Reading a nanobody interface on a cupin barrel

The starting design is a nanobody modelled against a Cupin 2 conserved barrel domain-containing protein from leotiomyceta. All structures and binding effects here are predictions, and none of these nanobodies has been made or assayed.

Starting design: QVQLQESGGGLVQPGGSLRLSCAASGFTFSSYAMSWVRQAPEKGLEWVSTISYDGSETYYKDSVKGRFTVSRDNAKNTLYLQMNSLKPEDAAQYYCARATPQLGRYVDELEGLRGQGTQVTVSS

Target: MAQKSRKEAEAEVRGWGFNHVFTWTDGPNAHYPPHTHAGITTHLVLKGSLTLSYPDDTNPKKEQCNVGDRFDVDANKRHEVWIGPEGCTYVIGE

Predicted starting complex, target first:
């Protein structure tokens, strides 16, 4: 399957209705401890992978997101992210 | 344990220059975007600049664009801020922190600042 370009992916995320859209790249194995954002955010993985967990869920599970996967985080929902062994490039809409 | 140590501050005249350094240890520095933040008396923390994990992308608060340059040396686990054309409003305690994806946010906002910071004073 062909990977989307950065411009194509940003256009897709803008088409989902997000006003502020940008691309972010993290290096291998970066870890974002539990945190929140005031508004809903969307994420579209462009390269590499990450793993997401919601520590406040009754039975938290780690879910891996790969190229082409979308995940949304509700406003004020605590979440934790682990960046995969090859890093991760993803488009964020907020 | 994450350790960050800022240095290079001092007293300069308006229009002068300083170069800040941030020595990192206790984590894989080259995996993280890093930010500079600052705090002036009677003000909260203010985001200044962010650099991506490999240095390929840099971001600046509008009021410092063209005057400040963020850089990093991943082989030395060190973050830098070159500050030129300094103004009285730049006077503050400067801290480094690991960054989150959203500009104006940083990991240590969630976990607290790790270093003691370095003071920049601009005297007219």
């Amino acid at each position: 399957m062909a990977q989307k370009s950065r411009k194509e992916a940003e256009a897709e995320v803008r088409g989902w209705g997000f006003n502020h859209v940008f691309t972010w790249t993290d290096g291998p194995n970066a870890h974002y401890p539990p945190h929140t954002h005031a508004g809903i955010t969307t994420h579209l993985v462009l390269k590499g992978s990450l793993t997401l967990s919601y520590p406040d869920d009754t039975n938290p599970k780690k879910e891996q997101c790969n190229v082409g996967d979308r995940f949304d985080v509700d406003a004020n929902k605590r979440h934790e992210v682990w960046i995969g062994p090859e890093g991760c490039t993803y488009v964020i809409g907020e | 344990q994450v350790q960050l140590q800022e240095s290079g501050g001092g007293l300069v005249q308006p229009g002068g220059s300083l170069r800040l350094s941030c020595a990192a240890s206790g984590f894989t520095f080259s995996s993280y975007a890093m930010s500079w933040v600052r705090q002036a008396p009677e003000k909260g923390l203010e985001w200044v600049s962010t650099i991506s994990y490999d240095g390929s992308e840099t971001y600046y608060k509008d009021s410092v664009k063209g005057r400040f340059t963020v850089s990093r040396d991943n082989a030395k686990n060190t973050l830098y801020l070159q500050m030129n054309s300094l103004k009285p409003e730049d006077a503050a305690q400067y801290y480094c922190a690991r960054a989150t994806p959203q500009l104006g946010r940083y990991v240590d906002e969630l976990e607290g600042l790790r270093g003691q910071g370095t003071q920049v004073t601009v005297s007219s």

Residues are numbered sequentially along each chain rather than by an antibody scheme, and they belong to the binder unless marked as the target's.

All three binding loops touch the target. In CDR1, S31 and Y32 hydrogen-bond to its backbone, while A33 rests on target W24. In CDR2, T50 meets the same tryptophan, Y53 lies along target T25 to P28, and E57 pairs with target R6. CDR3 sets T100 against target Y32 and P101 among target W24, Y32, Y90 and I92. This design is the running best as we begin.

Problem: What does S31L, in CDR1, do?

Solution: The modelled interaction gets weaker. Serine hydrogen-bonds to the backbone of target G27 and P28 and rests on target A30, whereas leucine only grazes all three. A bulky nonpolar group probably cannot sit so close to this loop. A new bond from Y59 to the backbone of target T23 does not make up the loss.

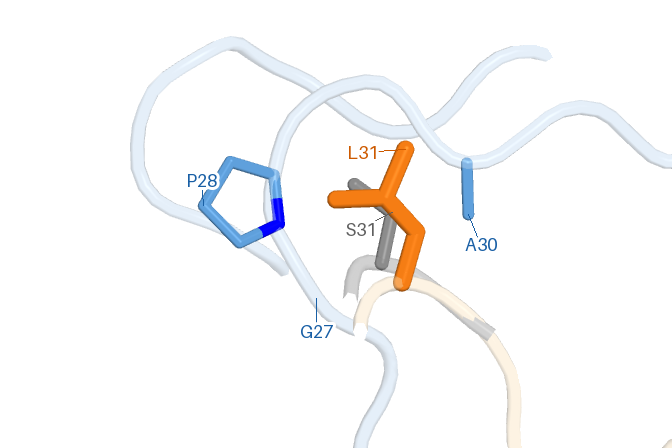
S31L beside target G27, P28 and A30, with the old side chain gray, the new one orange and target residues blue. Throughout, dashed lines are the polar contacts of just the one model drawn; the text counts only contacts that most of the models share.

Problem: How does CDR3 take P101L together with E111Y?

Solution: This pair weakens the modelled interaction. Beforehand, P101 sits in a largely aromatic cluster and E111 just brushes target P33. The mutant has no reliable placement on the target, so there are no new contacts from which to divide the blame.

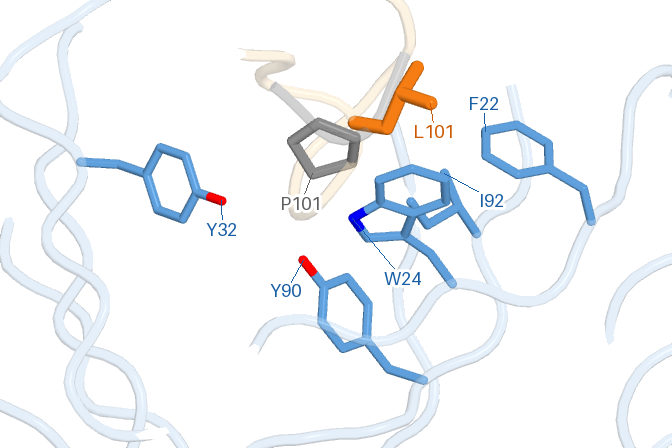
P101L with target F22, W24, Y32, Y90 and I92.

Problem: And P101L alone?

Solution: The modelled interaction gets much weaker than in the running best, and again the docking is uncertain. Leucine is hydrophobic too, so greasiness seems insufficient for the patch formed by target W24, Y32, Y90 and I92. Proline's compact ring, or its restraint on the loop backbone, may be what matters.

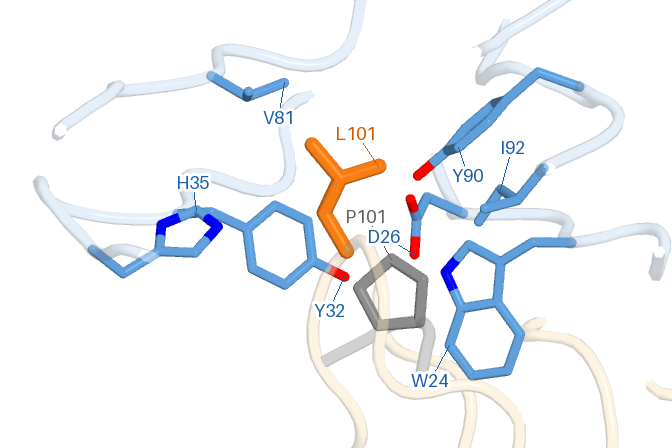
P101L amid target W24, D26, Y32, H35, V81, Y90 and I92.

Problem: What follows from S52M, in CDR2?

Solution: The modelled interaction gets stronger. Serine has no lasting contact, but methionine reaches target W24 and T25. Its long, flexible, nonpolar side chain plausibly covers strand surface that serine is too short to touch. S52M joins the running best.

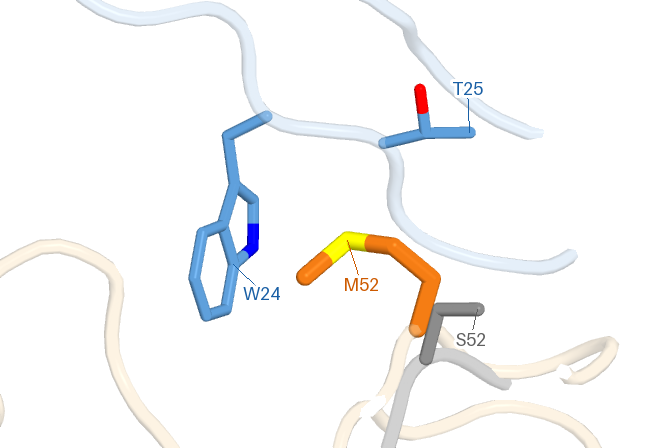
S52M beside target W24 and T25.

Problem: Suppose A33G removes a methyl group from CDR1. What then?

Solution: The modelled interaction stays about the same. Glycine gives up the contact with target W24, while R105 picks up one with target H20. Either the methyl contributes little or the changes offset each other. The running best keeps alanine.

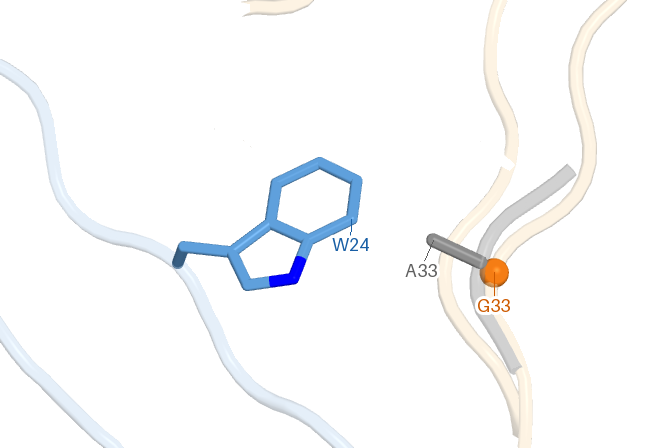
A33G next to target W24.

Problem: What if neighbours in CDR2 shrink and grow, with M52G and Y53W?

Solution: The result is a weaker modelled interaction. Tryptophan keeps tyrosine's contacts with target T25, D26 and G27 and adds target P28, but glycine loses methionine's hold on target W24 and T25. That loss is a plausible cause, though this mutant does not separate the two mutations.

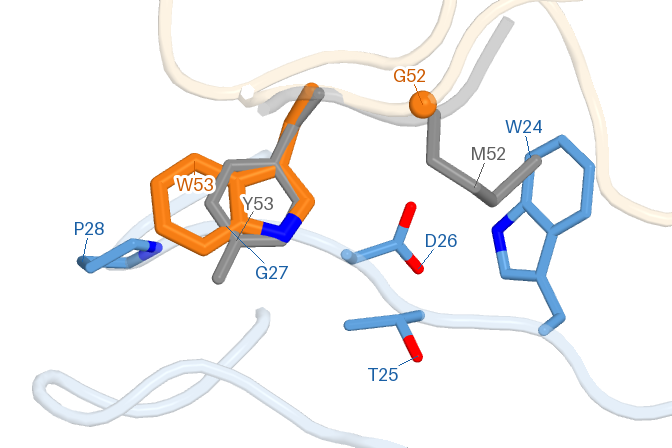
M52G and Y53W along target W24 to P28.

Problem: How does A33W, which puts a large ring in CDR1, fare?

Solution: The modelled interaction becomes far weaker, and no dependable binding arrangement emerges. Alanine lies directly against target W24, so there is probably no room for an indole. Since glycine is tolerated, the requirement here appears to be smallness.

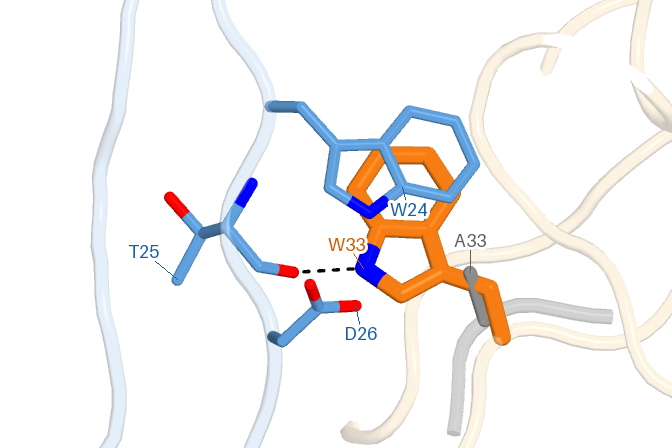
A33W with target W24, T25 and D26.

Problem: What happens when R105F trades a charge for a ring in CDR3?

Solution: Little changes in the modelled interaction, and the mutation is not kept. In the running best, arginine forms a salt bridge with target E94, while phenylalanine finds no regular partner. The bridge may be worth little overall, as is common when water competes for both charges.

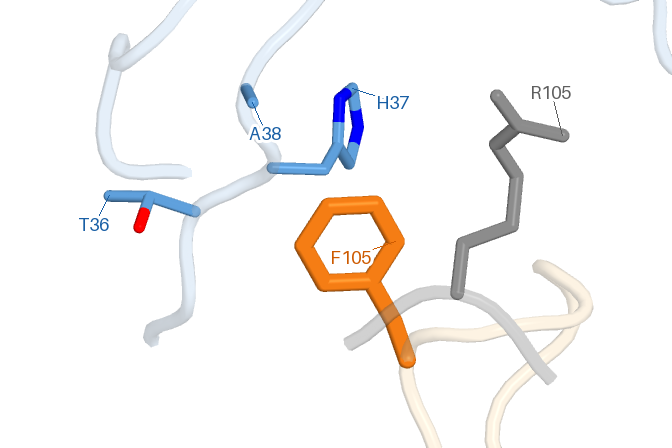
R105F near target T36, H37 and A38, with the old binder superimposed on the new pose.

Problem: What is the effect of T50L, in CDR2?

Solution: The modelled interaction holds roughly level. Threonine and leucine both lean on target W24, which suggests that this contact needs some carbon surface but not threonine's hydroxyl. T50 stays.

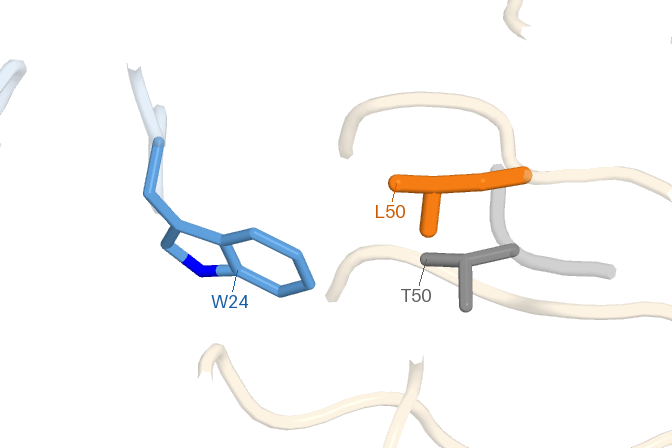
T50L against target W24.

Problem: Where do M52Q in CDR2 and Q102D in CDR3 lead?

Solution: Together they make the modelled interaction weaker. Glutamine at 52 still touches target T25 but loses target W24. Aspartate at 102 leaves target H37 and only skims target F22 and E94. Poorer cover of the tryptophan and an acid near another acid could each contribute.

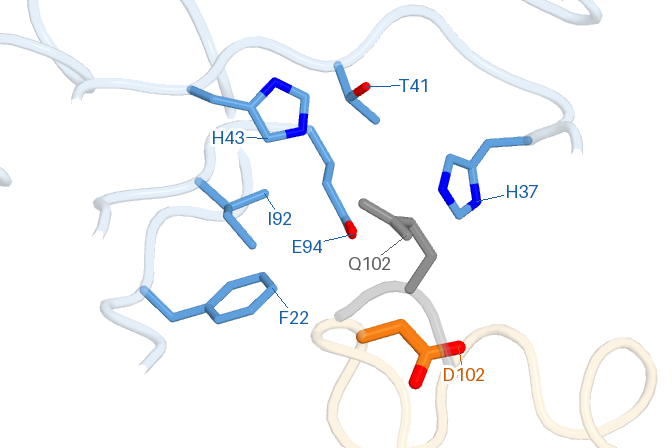
Q102D among target F22, H37, T41, H43, I92 and E94.

Problem: What comes of Y32N in the binder's CDR1?

Solution: The modelled interaction weakens. Asparagine still touches target A30 but, probably because it is shorter, misses tyrosine's hydrogen bond to the backbone of target H31. Other contacts shift too: T50 leaves target W24, R98 meets target P33, and E109 bonds to target T36.

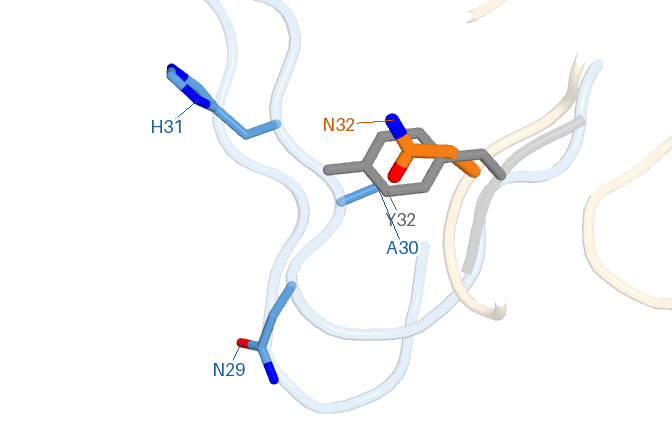
Binder Y32N beside target N29, A30 and H31.

Problem: Take T100L and E109H, both in CDR3. Which way does this mutant go?

Solution: It makes the modelled interaction stronger. In the running best, threonine only brushes target W24 and Y32, whereas leucine settles against target Y32 and H35. Histidine at 109 drops glutamate's contact with target H37, and Y59 gains a bond to the backbone of target T23. Leucine's fit against two rings is an attractive explanation, but neither mutation is tried alone. Both are carried forward.

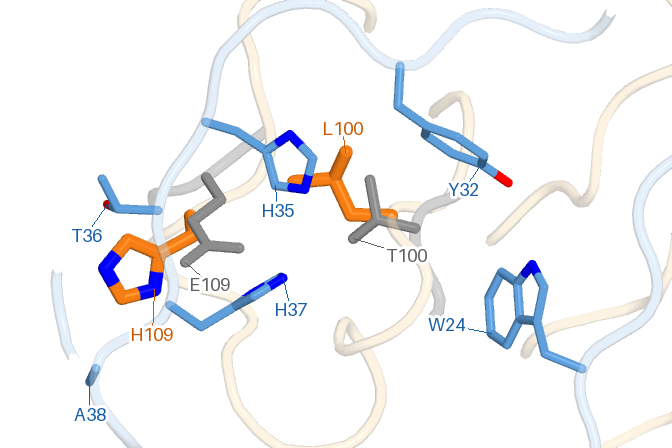
T100L and E109H with target W24, Y32 and H35 to A38.

Problem: What does removing one hydroxyl from CDR1, with Y32F, do?

Solution: The modelled interaction gets much weaker. The ring still rests on target A30, but the hydrogen bond to the backbone of target H31 disappears. R98 also loses its bond to that residue, and S31 its packing against target G27. Taken with Y32N, this suggests that the site needs a hydrogen-bonding group held at tyrosine's full reach.

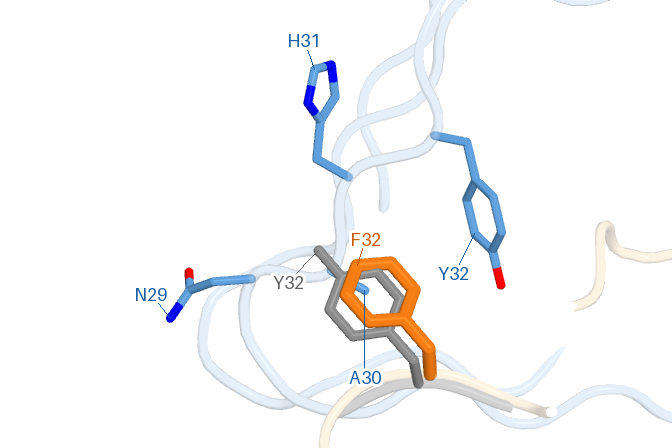
Binder Y32F beside target N29, A30, H31 and Y32.

Problem: How about E57Y, in CDR2?

Solution: A stronger modelled interaction results. Glutamate's salt bridge with R6, on a target helix, gives way to tyrosine packing against that arginine and against target T23 and T25 on a strand. A broad ring spanning both elements apparently offers more than the charge pair does. E57Y enters the running best.

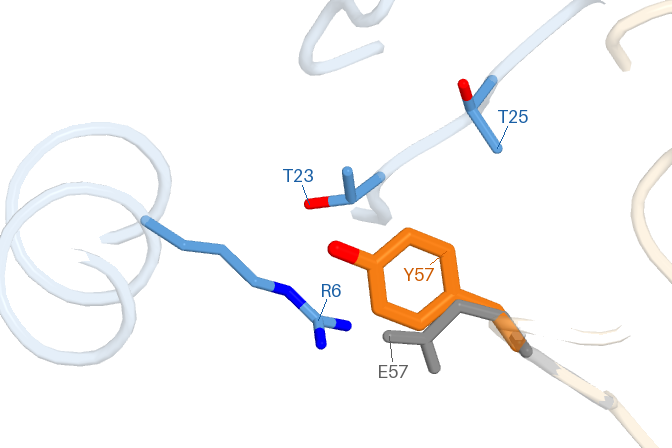
E57Y with target R6, T23 and T25.

Problem: What should we expect from P101F with Q102H, in CDR3?

Solution: The modelled interaction is far weaker. Phenylalanine keeps target Y32 and Y90 and reaches target H43 and V81, but abandons target W24. Histidine touches target H37 and I92 without glutamine's hydrogen bond to the former, and R98 loses its bond to target H31. The larger rings may displace the loop, so that new contacts come at the cost of more useful ones. Each mutation's share is unknown.

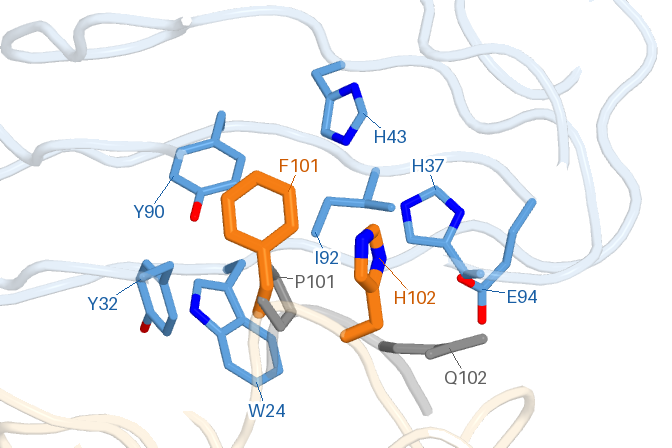
P101F and Q102H among target W24, Y32, H37, H43, Y90, I92 and E94.

Problem: What do S31G in CDR1 and D108K in CDR3 do together?

Solution: They weaken the modelled interaction. Glycine loses serine's hydrogen bonds to target G27 and P28, even the one made through the main chain, perhaps because the loop grows more flexible. Position 108 has no persistent contact with either charge. The contacts point toward S31G, although an effect of the charge reversal cannot be excluded.

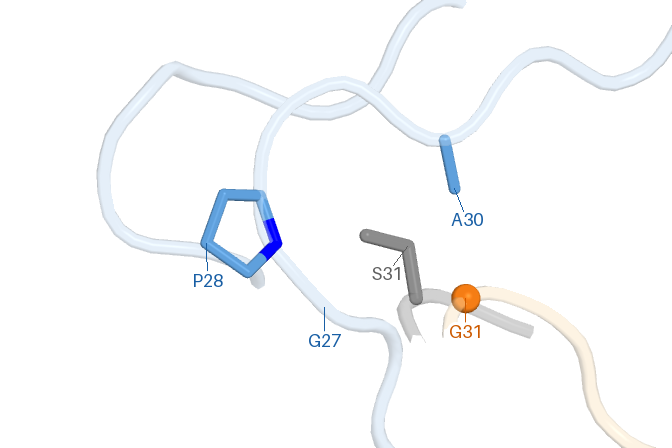
S31G near target G27, P28 and A30.

Problem: Consider T50W in CDR2 with L103E in CDR3. What is the result?

Solution: The modelled interaction gets weaker. Tryptophan keeps the contact with target W24 and adds target F22. Position 103, however, loses leucine's packing on both rings and its backbone hydrogen bond to target E94, and now holds a negative charge beside that acid. P101 also trades target Y32 for target I92. Repulsion and lost packing are likely costs, but T50W cannot be judged separately.

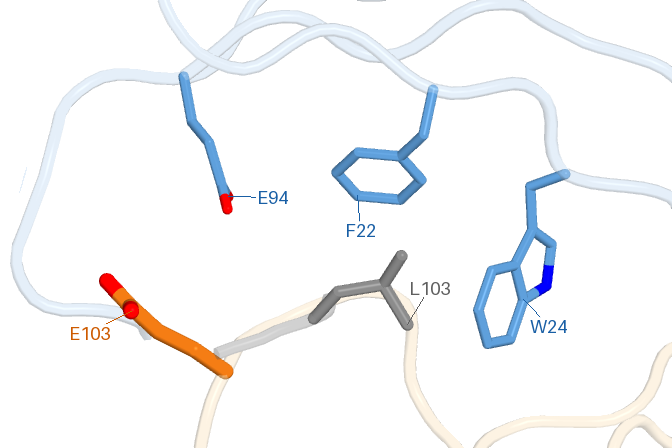
L103E with target F22, W24 and E94.

Problem: What does S56H, in CDR2, change?

Solution: The modelled interaction comes out weaker. Serine scarcely reaches target T25 and histidine makes no stable contact, so the contacts do not explain this result.

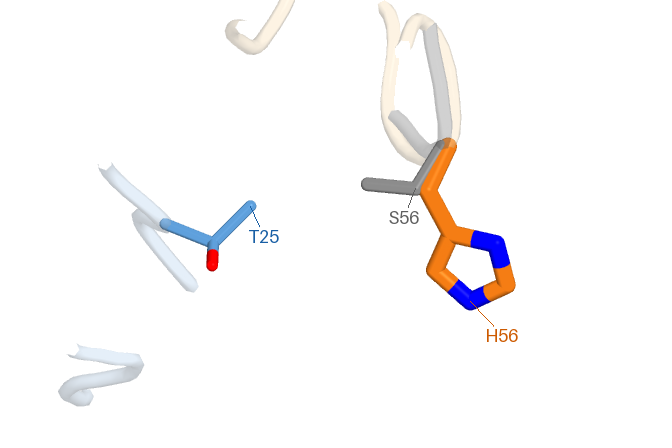
S56H near target T25.

The best design overall carries S52M, E57Y, T100L and E109H. Its modelled interaction is far stronger than that of the starting design, and its interface is predicted with confidence.

Final design: QVQLQESGGGLVQPGGSLRLSCAASGFTFSSYAMSWVRQAPEKGLEWVSTIMYDGSYTYYKDSVKGRFTVSRDNAKNTLYLQMNSLKPEDAAQYYCARALPQLGRYVDHLEGLRGQGTQVTVSS

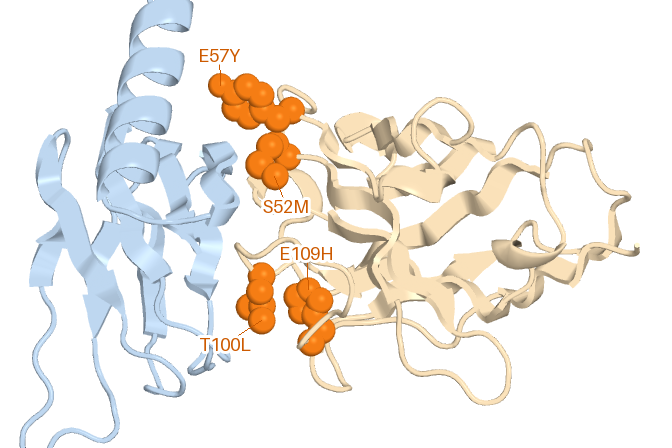
The whole final complex, with the target pale blue, the binder pale orange and side chains that differ from the start as orange spheres.

So what does this target want? The predictions favor close nonpolar cover of its aromatic surface. Target W24 is the centre, surrounded by A33, T50, M52, A99, P101 and L103, while L100 lies against target Y32 and H35. The preferred pattern is a small residue at 33, threonine or leucine at 50, methionine at 52 and proline at 101. Leucines at 100 and 103 and glutamine at 102 also look suitable, though that evidence comes from paired mutations. Nearby, Y53 follows target T25 to G27, and tyrosine is favored over glutamate at 57.

The predictions also favor hydrogen bonds to the target's backbone: from S31 to target G27 and P28, from Y32 and R98 to target H31, and from Y59 to target T23. These appear more valuable than either salt bridge examined. The changes to avoid, on these models, are bulk at binder positions 31, 33 or 101, loss of the hydroxyl on binder Y32, histidine at 56 and, more tentatively, acidic side chains near target E94.